# Antibody changes against a PadR family regulator

The target is a PadR family transcriptional regulator from Haloarculaceae.

Target sequence: MPPEARRELVLEFVVHHDIPLPPLAIWAGLNRQHRVTFSYRTMQNILSDLVDSGDLFKVDTEKLREGEISEIEGDSSSRRAYYFATEQGIERVENEIDDI

Starting antibody Fv, each chain numbered sequentially: VH: QVQLTESGPGLVAPSQSLSITCTVSGFPLRRYGVHWVRQPPGKGLEWLVVIDFHNPKHYNSALKSRLSISKDNSKSQVFLKMNSLQTDDTAMYYCARGGTMQYWGQGTTLTVSS VL: DIELTQSPATLSVTPGDSVSLSCRASQSISKYLHWYQQKSHESPRLLIKYASKSESGIPSRFSGSGSGTDFTLSINSVETEDFGMYFCQQDYSVQQTFGGGTKLEIK

Predicted complex (target, then binder):
Amino acid sequence: MPPEARRELVLEFVVHHDIPLPPLAIWAGLNRQHRVTFSYRTMQNILSDLVDSGDLFKVDTEKLREGEISEIEGDSSSRRAYYFATEQGIERVENEIDDI
Amino acid sequence: QVQLTESGPGLVAPSQSLSITCTVSGFPLRRYGVHWVRQPPGKGLEWLVVIDFHNPKHYNSALKSRLSISKDNSKSQVFLKMNSLQTDDTAMYYCARGGTMQYWGQGTTLTVSS
Amino acid sequence: DIELTQSPATLSVTPGDSVSLSCRASQSISKYLHWYQQKSHESPRLLIKYASKSESGIPSRFSGSGSGTDFTLSINSVETEDFGMYFCQQDYSVQQTFGGGTKLEIK
Repeated sequence: MPPEARRELVLEFVVHHDIPLPPLAIWAGLNRQHRVTFSYRTMQNILSDLVDSGDLFKVDTEKLREGEISEIEGDSSSRRAYYFATEQGIERVENEIDDI
Repeated sequence: QVQLTESGPGLVAPSQSLSITCTVSGFPLRRYGVHWVRQPPGKGLEWLVVIDFHNPKHYNSALKSRLSISKDNSKSQVFLKMNSLQTDDTAMYYCARGGTMQYWGQGTTLTVSS
Repeated sequence: DIELTQSPATLSVTPGDSVSLSCRASQSISKYLHWYQQKSHESPRLLIKYASKSESGIPSRFSGSGSGTDFTLSINSVETEDFGMYFCQQDYSVQQTFGGGTKLEIK
């Protein structure tokens, strides 16, 4: 699977589920739905790249417990970070679906 | 239906701060992000900042130390603040909605002059 | 930051001519390149998103192509209403940038 296709697969999964997800849940879902040809480490790197590009953000889990989805502030050392799509990320997936 | 309207002070002295408001209608701010973009007279477009619908913020790195963005979803307003204004901050300031900037306000002119 | 270089800076044409406007990125931005039109005294208008997808309501004479670093906006049979500024913009990076613009003017 080409690198760009891997990135799109991960982003599409997060967008379509439309809830904050931790890396392990994303990994389990991808493996259940696809024959994944990349490692868990590669998926974590893709998640980081999608945050850096502004397509995903890391969710503040304390605010999430209060029912609020918002970006985590400051340095997050947690490997249990939750990821959610930005409007930009959602639009990228929606425009791929509208390709005919 | 979708409308964005910028309002600001028009004229500001150097070293002061700018506060501009983008008032939106026809969509809820809890579902859509807003960008700020400026254009000096006779020049090109410069992207300043975006606030996503869930509040992630990204700033133009060259201006980050002087910029802040916030919003009030219930009032349908987005607020841009810029500190330490200089004459080269003179520009038309636009707000725009979307990941791709589909809808733009009319803009508001800021002149920084003694 | 990703620099977008638009060329030519100015393009003088007669209505009915077909033209191509270039946007070149300093690194690959995949298809994350968008084109805007700005007429005198107006706000920018999104024409083409994701290199080649026309925005709703945009005349079919406008088309976009390219991926990676080289992108083209084509206008087939320019009409008088098309004169103005054209900007490319990328959102591949969180540091979103615009090109310097191409002025399309009447010859």

Every structure here, and every gain, loss or tie, is computed rather than measured.

## Trial 1

The starting design is the first template. Its light-chain Tyr32 and Tyr50 rest against target Arg92, with Tyr50 also reaching Asn95. Would leucine in place of Tyr32 and serine in place of Tyr50 alter predicted binding?

Result: Yes, it weakens. No reliable pose emerges, so new contacts are unknown. Aromatic rings suit arginine's flat, charged end, and losing both may leave Arg92 unsupported.

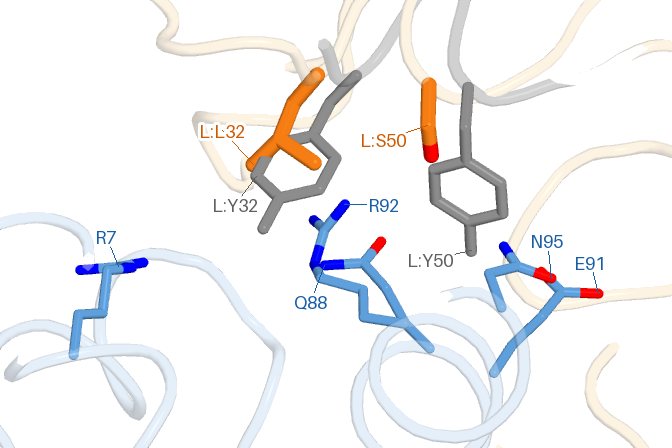
Light-chain Ser50 and Leu32 near target Gln88, Arg92 and Asn95, with old side chains gray, new ones orange and target residues blue. Throughout, dashed lines are the polar contacts of just the one model drawn; a bond that most other predictions lack is treated as absent in the text.

## Trial 2

Light-chain Ser93 grazes target Ser53. Would proline in place of Ser93, with leucine in place of light-chain Tyr50, the neighbor of target Arg92 and Asn95, improve the binder?

Result: Probably not; it looks far worse. The pose is again uncertain. Losing the ring or constraining the loop could be responsible.

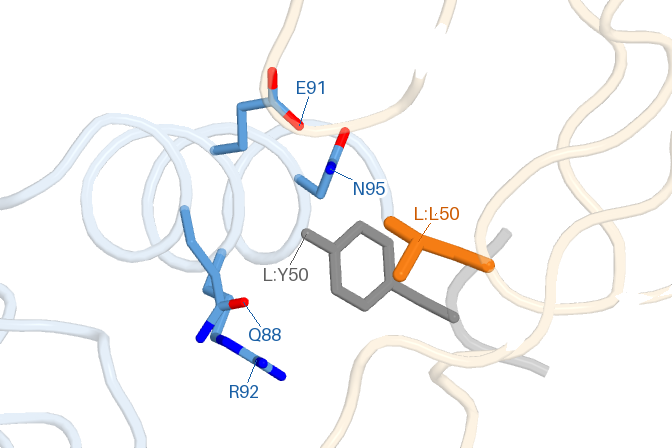
Light-chain Leu50 near target Glu91, Arg92 and Asn95.

## Trial 3

Heavy-chain Tyr32 brushes target Glu87, and heavy-chain Gly99 hydrogen-bonds to target Glu91 through its backbone. Is binding better or worse with lysine in place of Tyr32 and histidine in place of Gly99?

Result: Worse, by prediction. Lys32 forms a salt bridge with Glu87, and His99 hydrogen-bonds to target Gln88. However, the backbone bond to Glu91 disappears and light-chain Lys53 loses its packing against target Asn95, which may outweigh the gains.

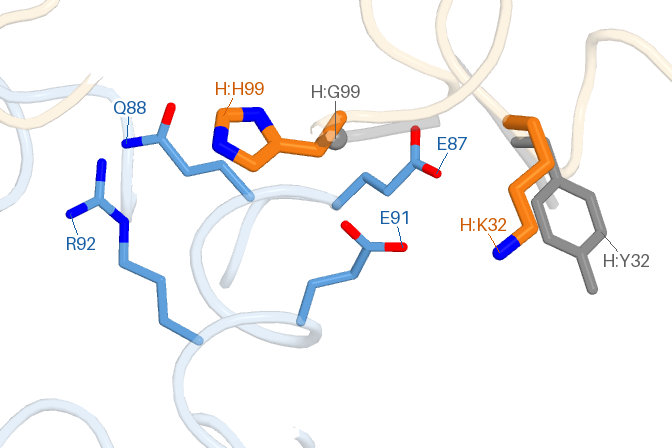
Heavy-chain His99 and Lys32 near target Glu87, Gln88 and Glu91.

## Trial 4

Heavy-chain His58 skims target Gly54. Would serine in place of His58, with lysine in place of heavy-chain Gly99, which bonds to target Glu91, alter predicted binding?

Result: Yes, it becomes much weaker. Lysine might seem suited to this acidic patch, but there is no dependable pose to explain the outcome.

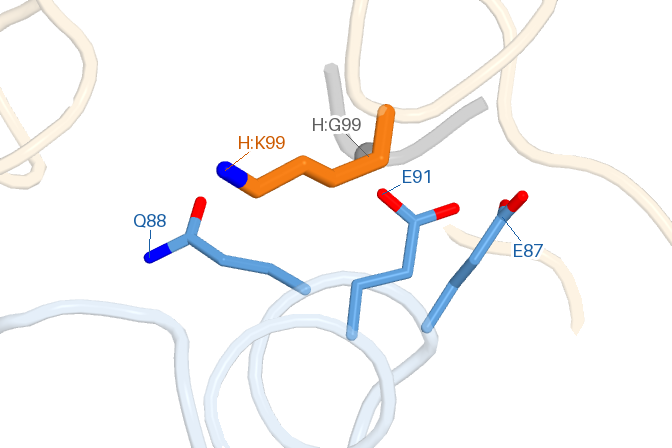
Heavy-chain Lys99 near target Glu87, Gln88 and Glu91.

## Trial 5

Heavy-chain Asp52 touches target Thr86 and hydrogen-bonds to the backbone of Glu87, close to that residue's negative charge. Heavy-chain Gly98 only grazes target Glu87 and Glu91. Would phenylalanine in place of Asp52 and valine in place of Gly98 help?

Result: Probably, yes; it looks far better, and becomes the template. Phe52 lies against target Gly54, Thr86, Glu87 and Gln88. Val98 meets Glu87, and heavy-chain Phe53 gains a backbone hydrogen bond to it. Relieved charge repulsion and fuller packing plausibly contribute, though neither change is tested alone.

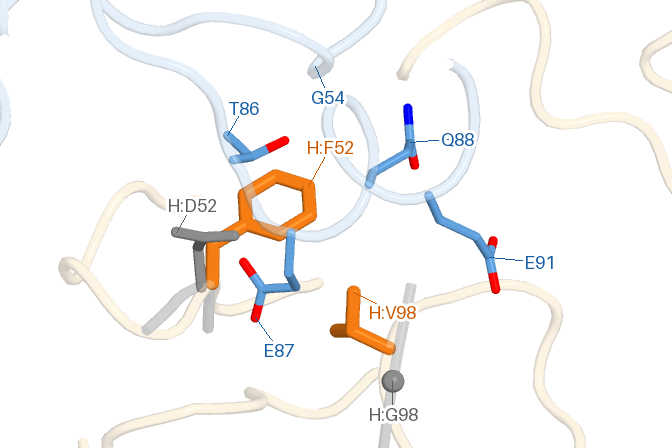
Heavy-chain Phe52 and Val98 near target Gly54, Thr86, Glu87 and Gln88.

## Trial 6

Heavy-chain Lys57 and Gly99 have only marginal contact with target Glu71 and Glu91, respectively, in this template. Is binding better or worse with histidine in place of Lys57 and methionine in place of Gly99?

Result: Far worse, as modelled. His57 stays marginal, while Met99 contacts target Glu87 and Glu91. The contacts don't explain the drop, though losing a positive charge near an acidic surface could matter.

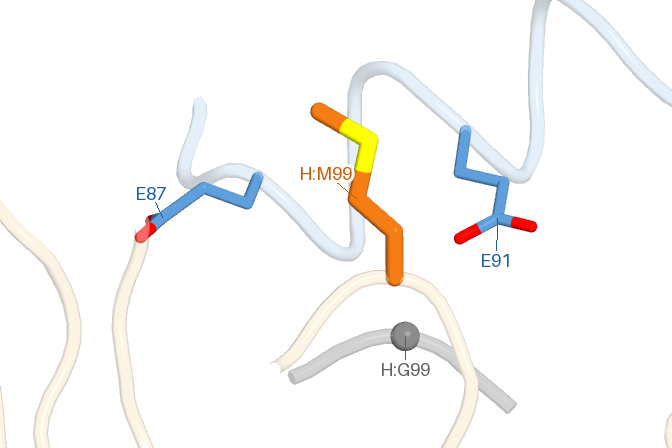
Heavy-chain Met99 near target Glu87 and Glu91.

## Trial 7

Heavy-chain Val98 sits against target Glu87, which heavy-chain Arg31 just reaches. Would histidine in place of Arg31 and tyrosine in place of Val98 alter predicted binding?

Result: Yes, it weakens greatly. His31 makes no lasting contact, while Tyr98 hydrogen-bonds to the backbone of target Gln88. Heavy-chain Thr100 loses its backbone bond to target Glu91, and light-chain Asp91 its salt bridge with target Arg92. The large ring may displace its neighbors.

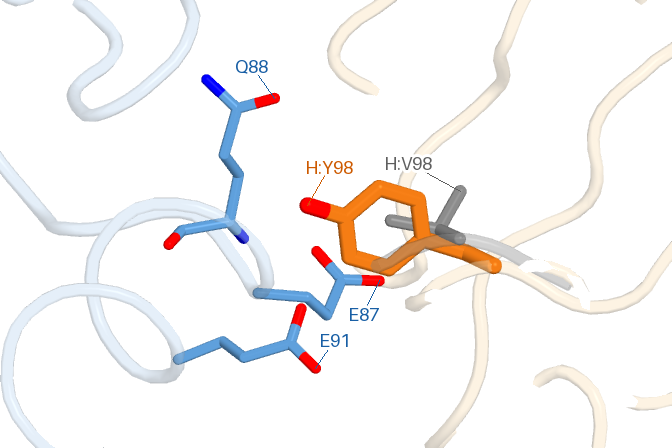
Heavy-chain Tyr98 near target Glu87, Gln88 and Glu91.

## Trial 8

Heavy-chain Tyr32 and Gly99 lightly touch target Glu87 and Glu91, respectively. Would histidine in place of Tyr32 and asparagine in place of Gly99 improve the binder?

Result: Probably not; it looks worse. His32 remains peripheral and Asn99 meets Glu91, but heavy-chain Phe52 loses target Gly54 and light-chain Val94 loses target Asp52. The added side chain may subtly reseat the antibody.

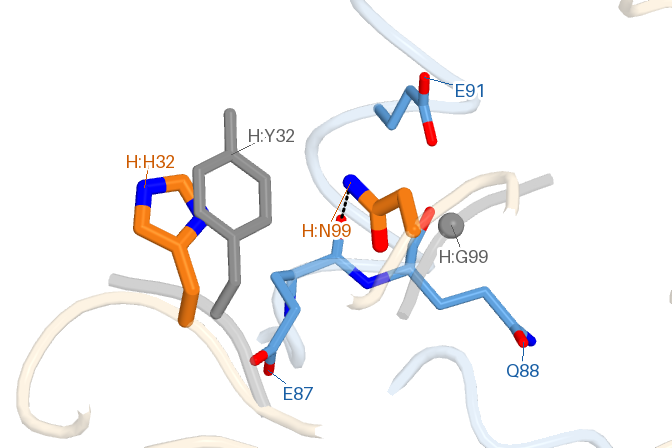
Heavy-chain Asn99 and His32 near target Glu87, Gln88 and Glu91.

## Trial 9

Heavy-chain His54 nestles among target Phe57, Ile69 and Phe84 and hydrogen-bonds to Ile69's backbone. Light-chain Tyr32 rests on target Arg92. Is binding better or worse with phenylalanine in place of His54 and asparagine in place of Tyr32?

Result: Worse, by prediction. Phe54 keeps the hydrophobic contacts but cannot make the hydrogen bond, while Asn32 trades packing for a hydrogen bond to Arg92. Either exchange could be costly.

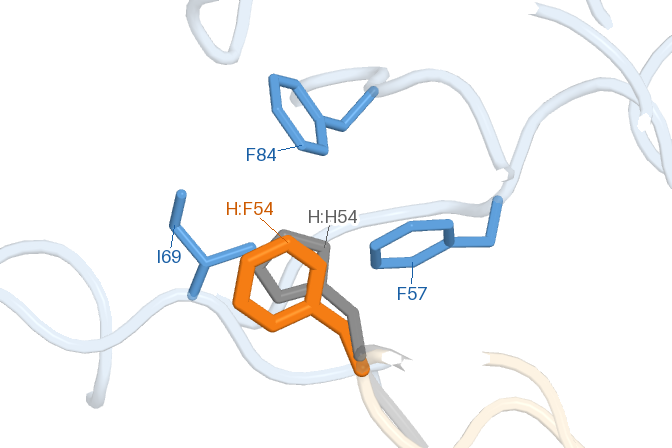
Heavy-chain Phe54 near target Phe57, Ile69 and Phe84.

## Trial 10

Heavy-chain Val98 contacts target Glu87, and light-chain Val94 contacts target Asp52 and Ser53. Would asparagine in place of Val98 and alanine in place of Val94 alter predicted binding?

Result: Yes, it becomes much weaker. Asn98 hydrogen-bonds to target Gln88 and Ala94 hardly reaches Ser53. The pose shifts, and heavy-chain Gly33 and Phe52 lose their hold on Glu87, suggesting that this grip matters.

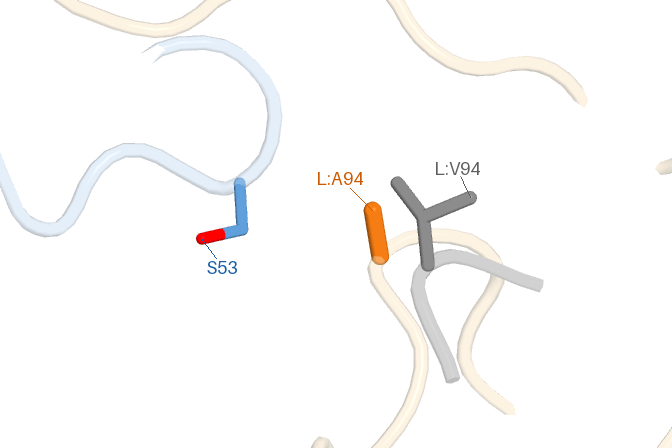
Light-chain Ala94 near target Ser53, with the old binder overlaid on the new pose.

## Trial 11

Heavy-chain Arg31 brushes target Glu87, and light-chain Tyr32 lies against target Arg92. Would leucine in place of Arg31 and valine in place of Tyr32 help?

Result: Probably not; it looks far worse. Leu31 stays marginal, and Val32 scarcely reaches Arg92. Both the missing ring and the missing positive charge are plausible causes.

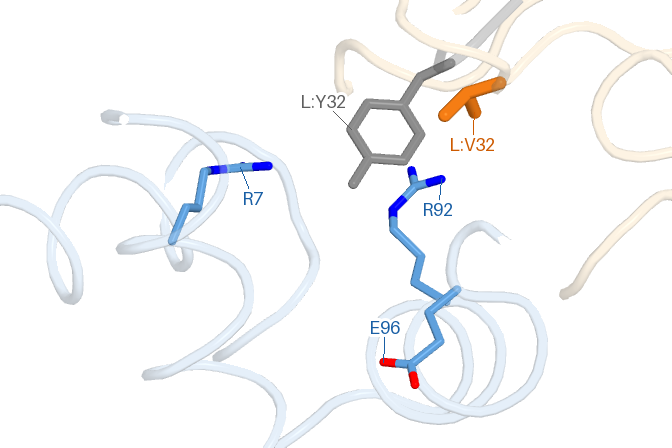
Light-chain Val32 near target Arg7, Arg92 and Glu96.

## Trial 12

Heavy-chain His58 skims target Val51 and Gly54, while light-chain Val94 sits against target Asp52 and Ser53. Is binding better or worse with arginine in place of His58 and glycine in place of Val94?

Result: Better, as modelled, and this becomes the template. Arg58 hydrogen-bonds to the backbones of target Val51 and Leu56, lies against Gly54 and forms a salt bridge with Glu71. Gly94 makes little contact, and light-chain Gln96 gains a hydrogen bond to target Gln88. Arginine's reach and charge seem to suit these oxygen atoms, and glycine may make room.

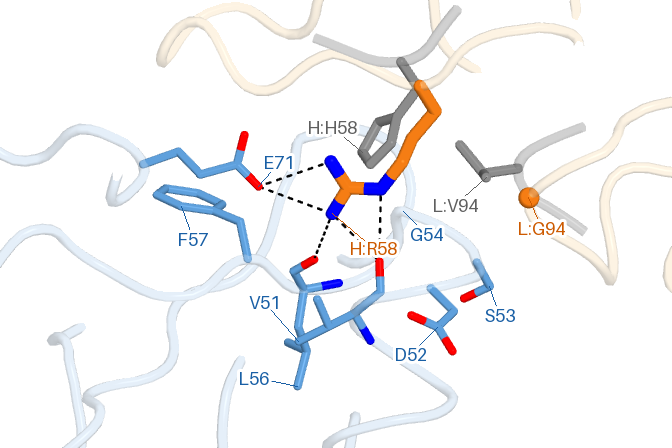
Heavy-chain Arg58 and light-chain Gly94 near target Val51, Asp52, Ser53, Gly54, Leu56 and Glu71.

## Trial 13

Heavy-chain Gly99 grazes target Glu91, and light-chain Ile29 has no consistent target contact. Would proline in place of Gly99 and valine in place of Ile29 alter predicted binding?

Result: No, essentially not, and the template stays. Val29 remains out of contact. Pro99 meets target Glu87, Gln88 and Glu91, but heavy-chain Thr100 loses its hydrogen bonds to Glu91. Gains and losses may cancel.

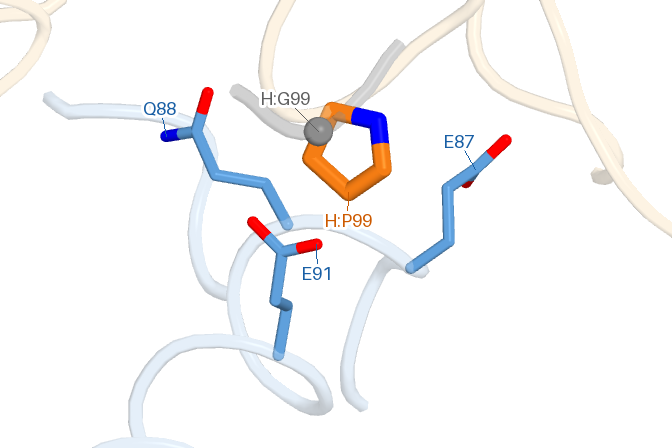
Heavy-chain Pro99 near target Glu87, Gln88 and Glu91.

## Trial 14

Light-chain Ser93 just reaches target Ser53. Would threonine in place of Ser93, with valine in place of the noncontacting light-chain Ile29, improve the binder?

Result: Probably not; it looks unchanged, and neither change is kept. Contacts stay the same, as might be expected of conservative changes at the periphery.

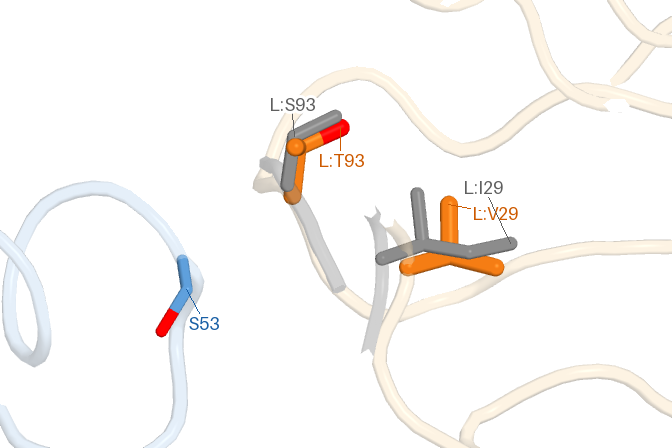
Light-chain Thr93 and Val29, shown with target Ser53.

## Trial 15

Heavy-chain Arg31 brushes target Glu87, and light-chain Gly94 brushes target Asp52 and Ser53. Is binding better or worse with asparagine in place of Arg31 and valine in place of Gly94?

Result: Worse, by prediction. Asn31 stays marginal. Val94 regains its packing, but heavy-chain Arg58 loses target Gly54 and light-chain Gln96 loses its bond to target Gln88. This fits glycine making room, although losing Arg31 could also contribute.

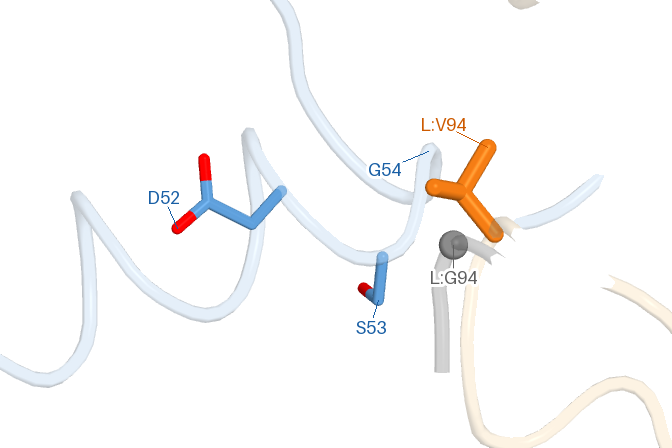
Light-chain Val94 near target Asp52, Ser53 and Gly54.

## Trial 16

Heavy-chain Phe52 covers target Gly54, Thr86, Glu87 and Gln88, while heavy-chain Gly99 skims target Glu91. Would glycine in place of Phe52 and histidine in place of Gly99 alter predicted binding?

Result: Yes, it weakens greatly. Gly52 retains only a faint contact with Glu87. His99 meets Gln88 and Glu91, but heavy-chain Thr100 loses a hydrogen bond to Glu91. Removing the ring probably leaves a gap, and histidine may add to the cost.

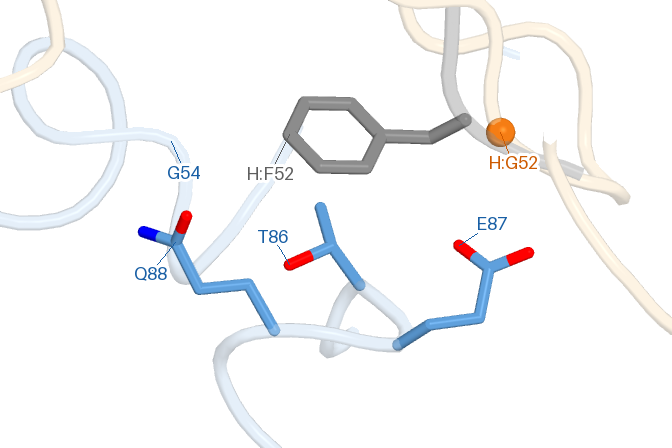
Heavy-chain Gly52 near target Gly54, Thr86, Glu87 and Gln88.

## Trial 17

Heavy-chain Arg31 lightly touches target Glu87, and heavy-chain Pro56 rests against target Phe57 and Glu71. Would isoleucine in place of Arg31 and asparagine in place of Pro56 help?

Result: Probably not; it looks far worse. Both positions keep their partners, and light-chain Tyr50 loses a hydrogen bond to target Glu91. The contacts explain little, but lost charge or loop rigidity may matter.

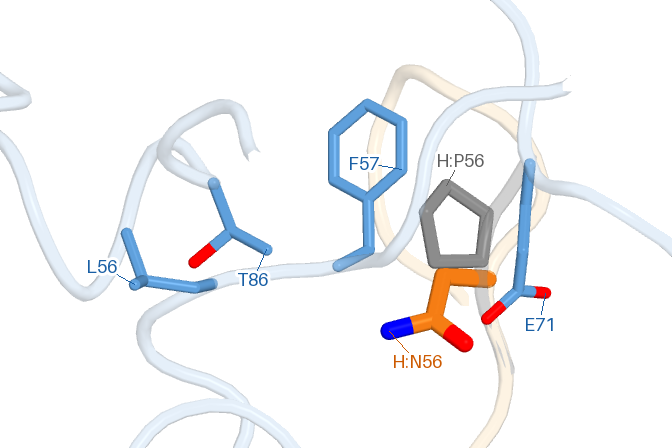
Heavy-chain Asn56 near target Phe57 and Glu71.

## What does this target want from a binder?

The best design is the template from trial 12, carrying heavy-chain Phe52, Arg58 and Val98 and light-chain Gly94. It has a confidently modelled interface and is predicted to bind far better than the start.

Its sequence: VH: QVQLTESGPGLVAPSQSLSITCTVSGFPLRRYGVHWVRQPPGKGLEWLVVIFFHNPKRYNSALKSRLSISKDNSKSQVFLKMNSLQTDDTAMYYCARVGTMQYWGQGTTLTVSS VL: DIELTQSPATLSVTPGDSVSLSCRASQSISKYLHWYQQKSHESPRLLIKYASKSESGIPSRFSGSGSGTDFTLSINSVETEDFGMYFCQQDYSGQQTFGGGTKLEIK

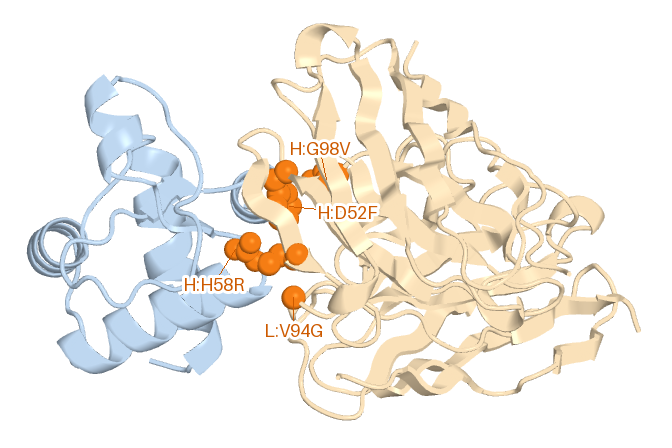
The whole complex, with the target pale blue, the binder pale orange and side chains that differ from the start as orange spheres.

The predictions favor a close grip on the target helix bearing Glu87, Gln88, Glu91 and Arg92. On the heavy chain, that means an aromatic ring at 52, a compact hydrophobic residue at 98 and Thr100 hydrogen-bonding to target Glu91. On the light chain, Tyr32, Tyr50 and Asp91 surround target Arg92.

Beside that helix, they favor heavy-chain His54 and Pro56 against target Phe57, and a long, positive side chain at heavy-chain 58 reaching target Glu71, paired with glycine at light-chain 94.

They argue against an acid at heavy-chain 52, near target Glu87, and against replacing either light-chain tyrosine or heavy-chain Arg31, despite the arginine's slight contact. At heavy-chain 99, only the variant with proline keeps pace with glycine. Because every trial pairs two changes, these preferences for single positions remain inferences.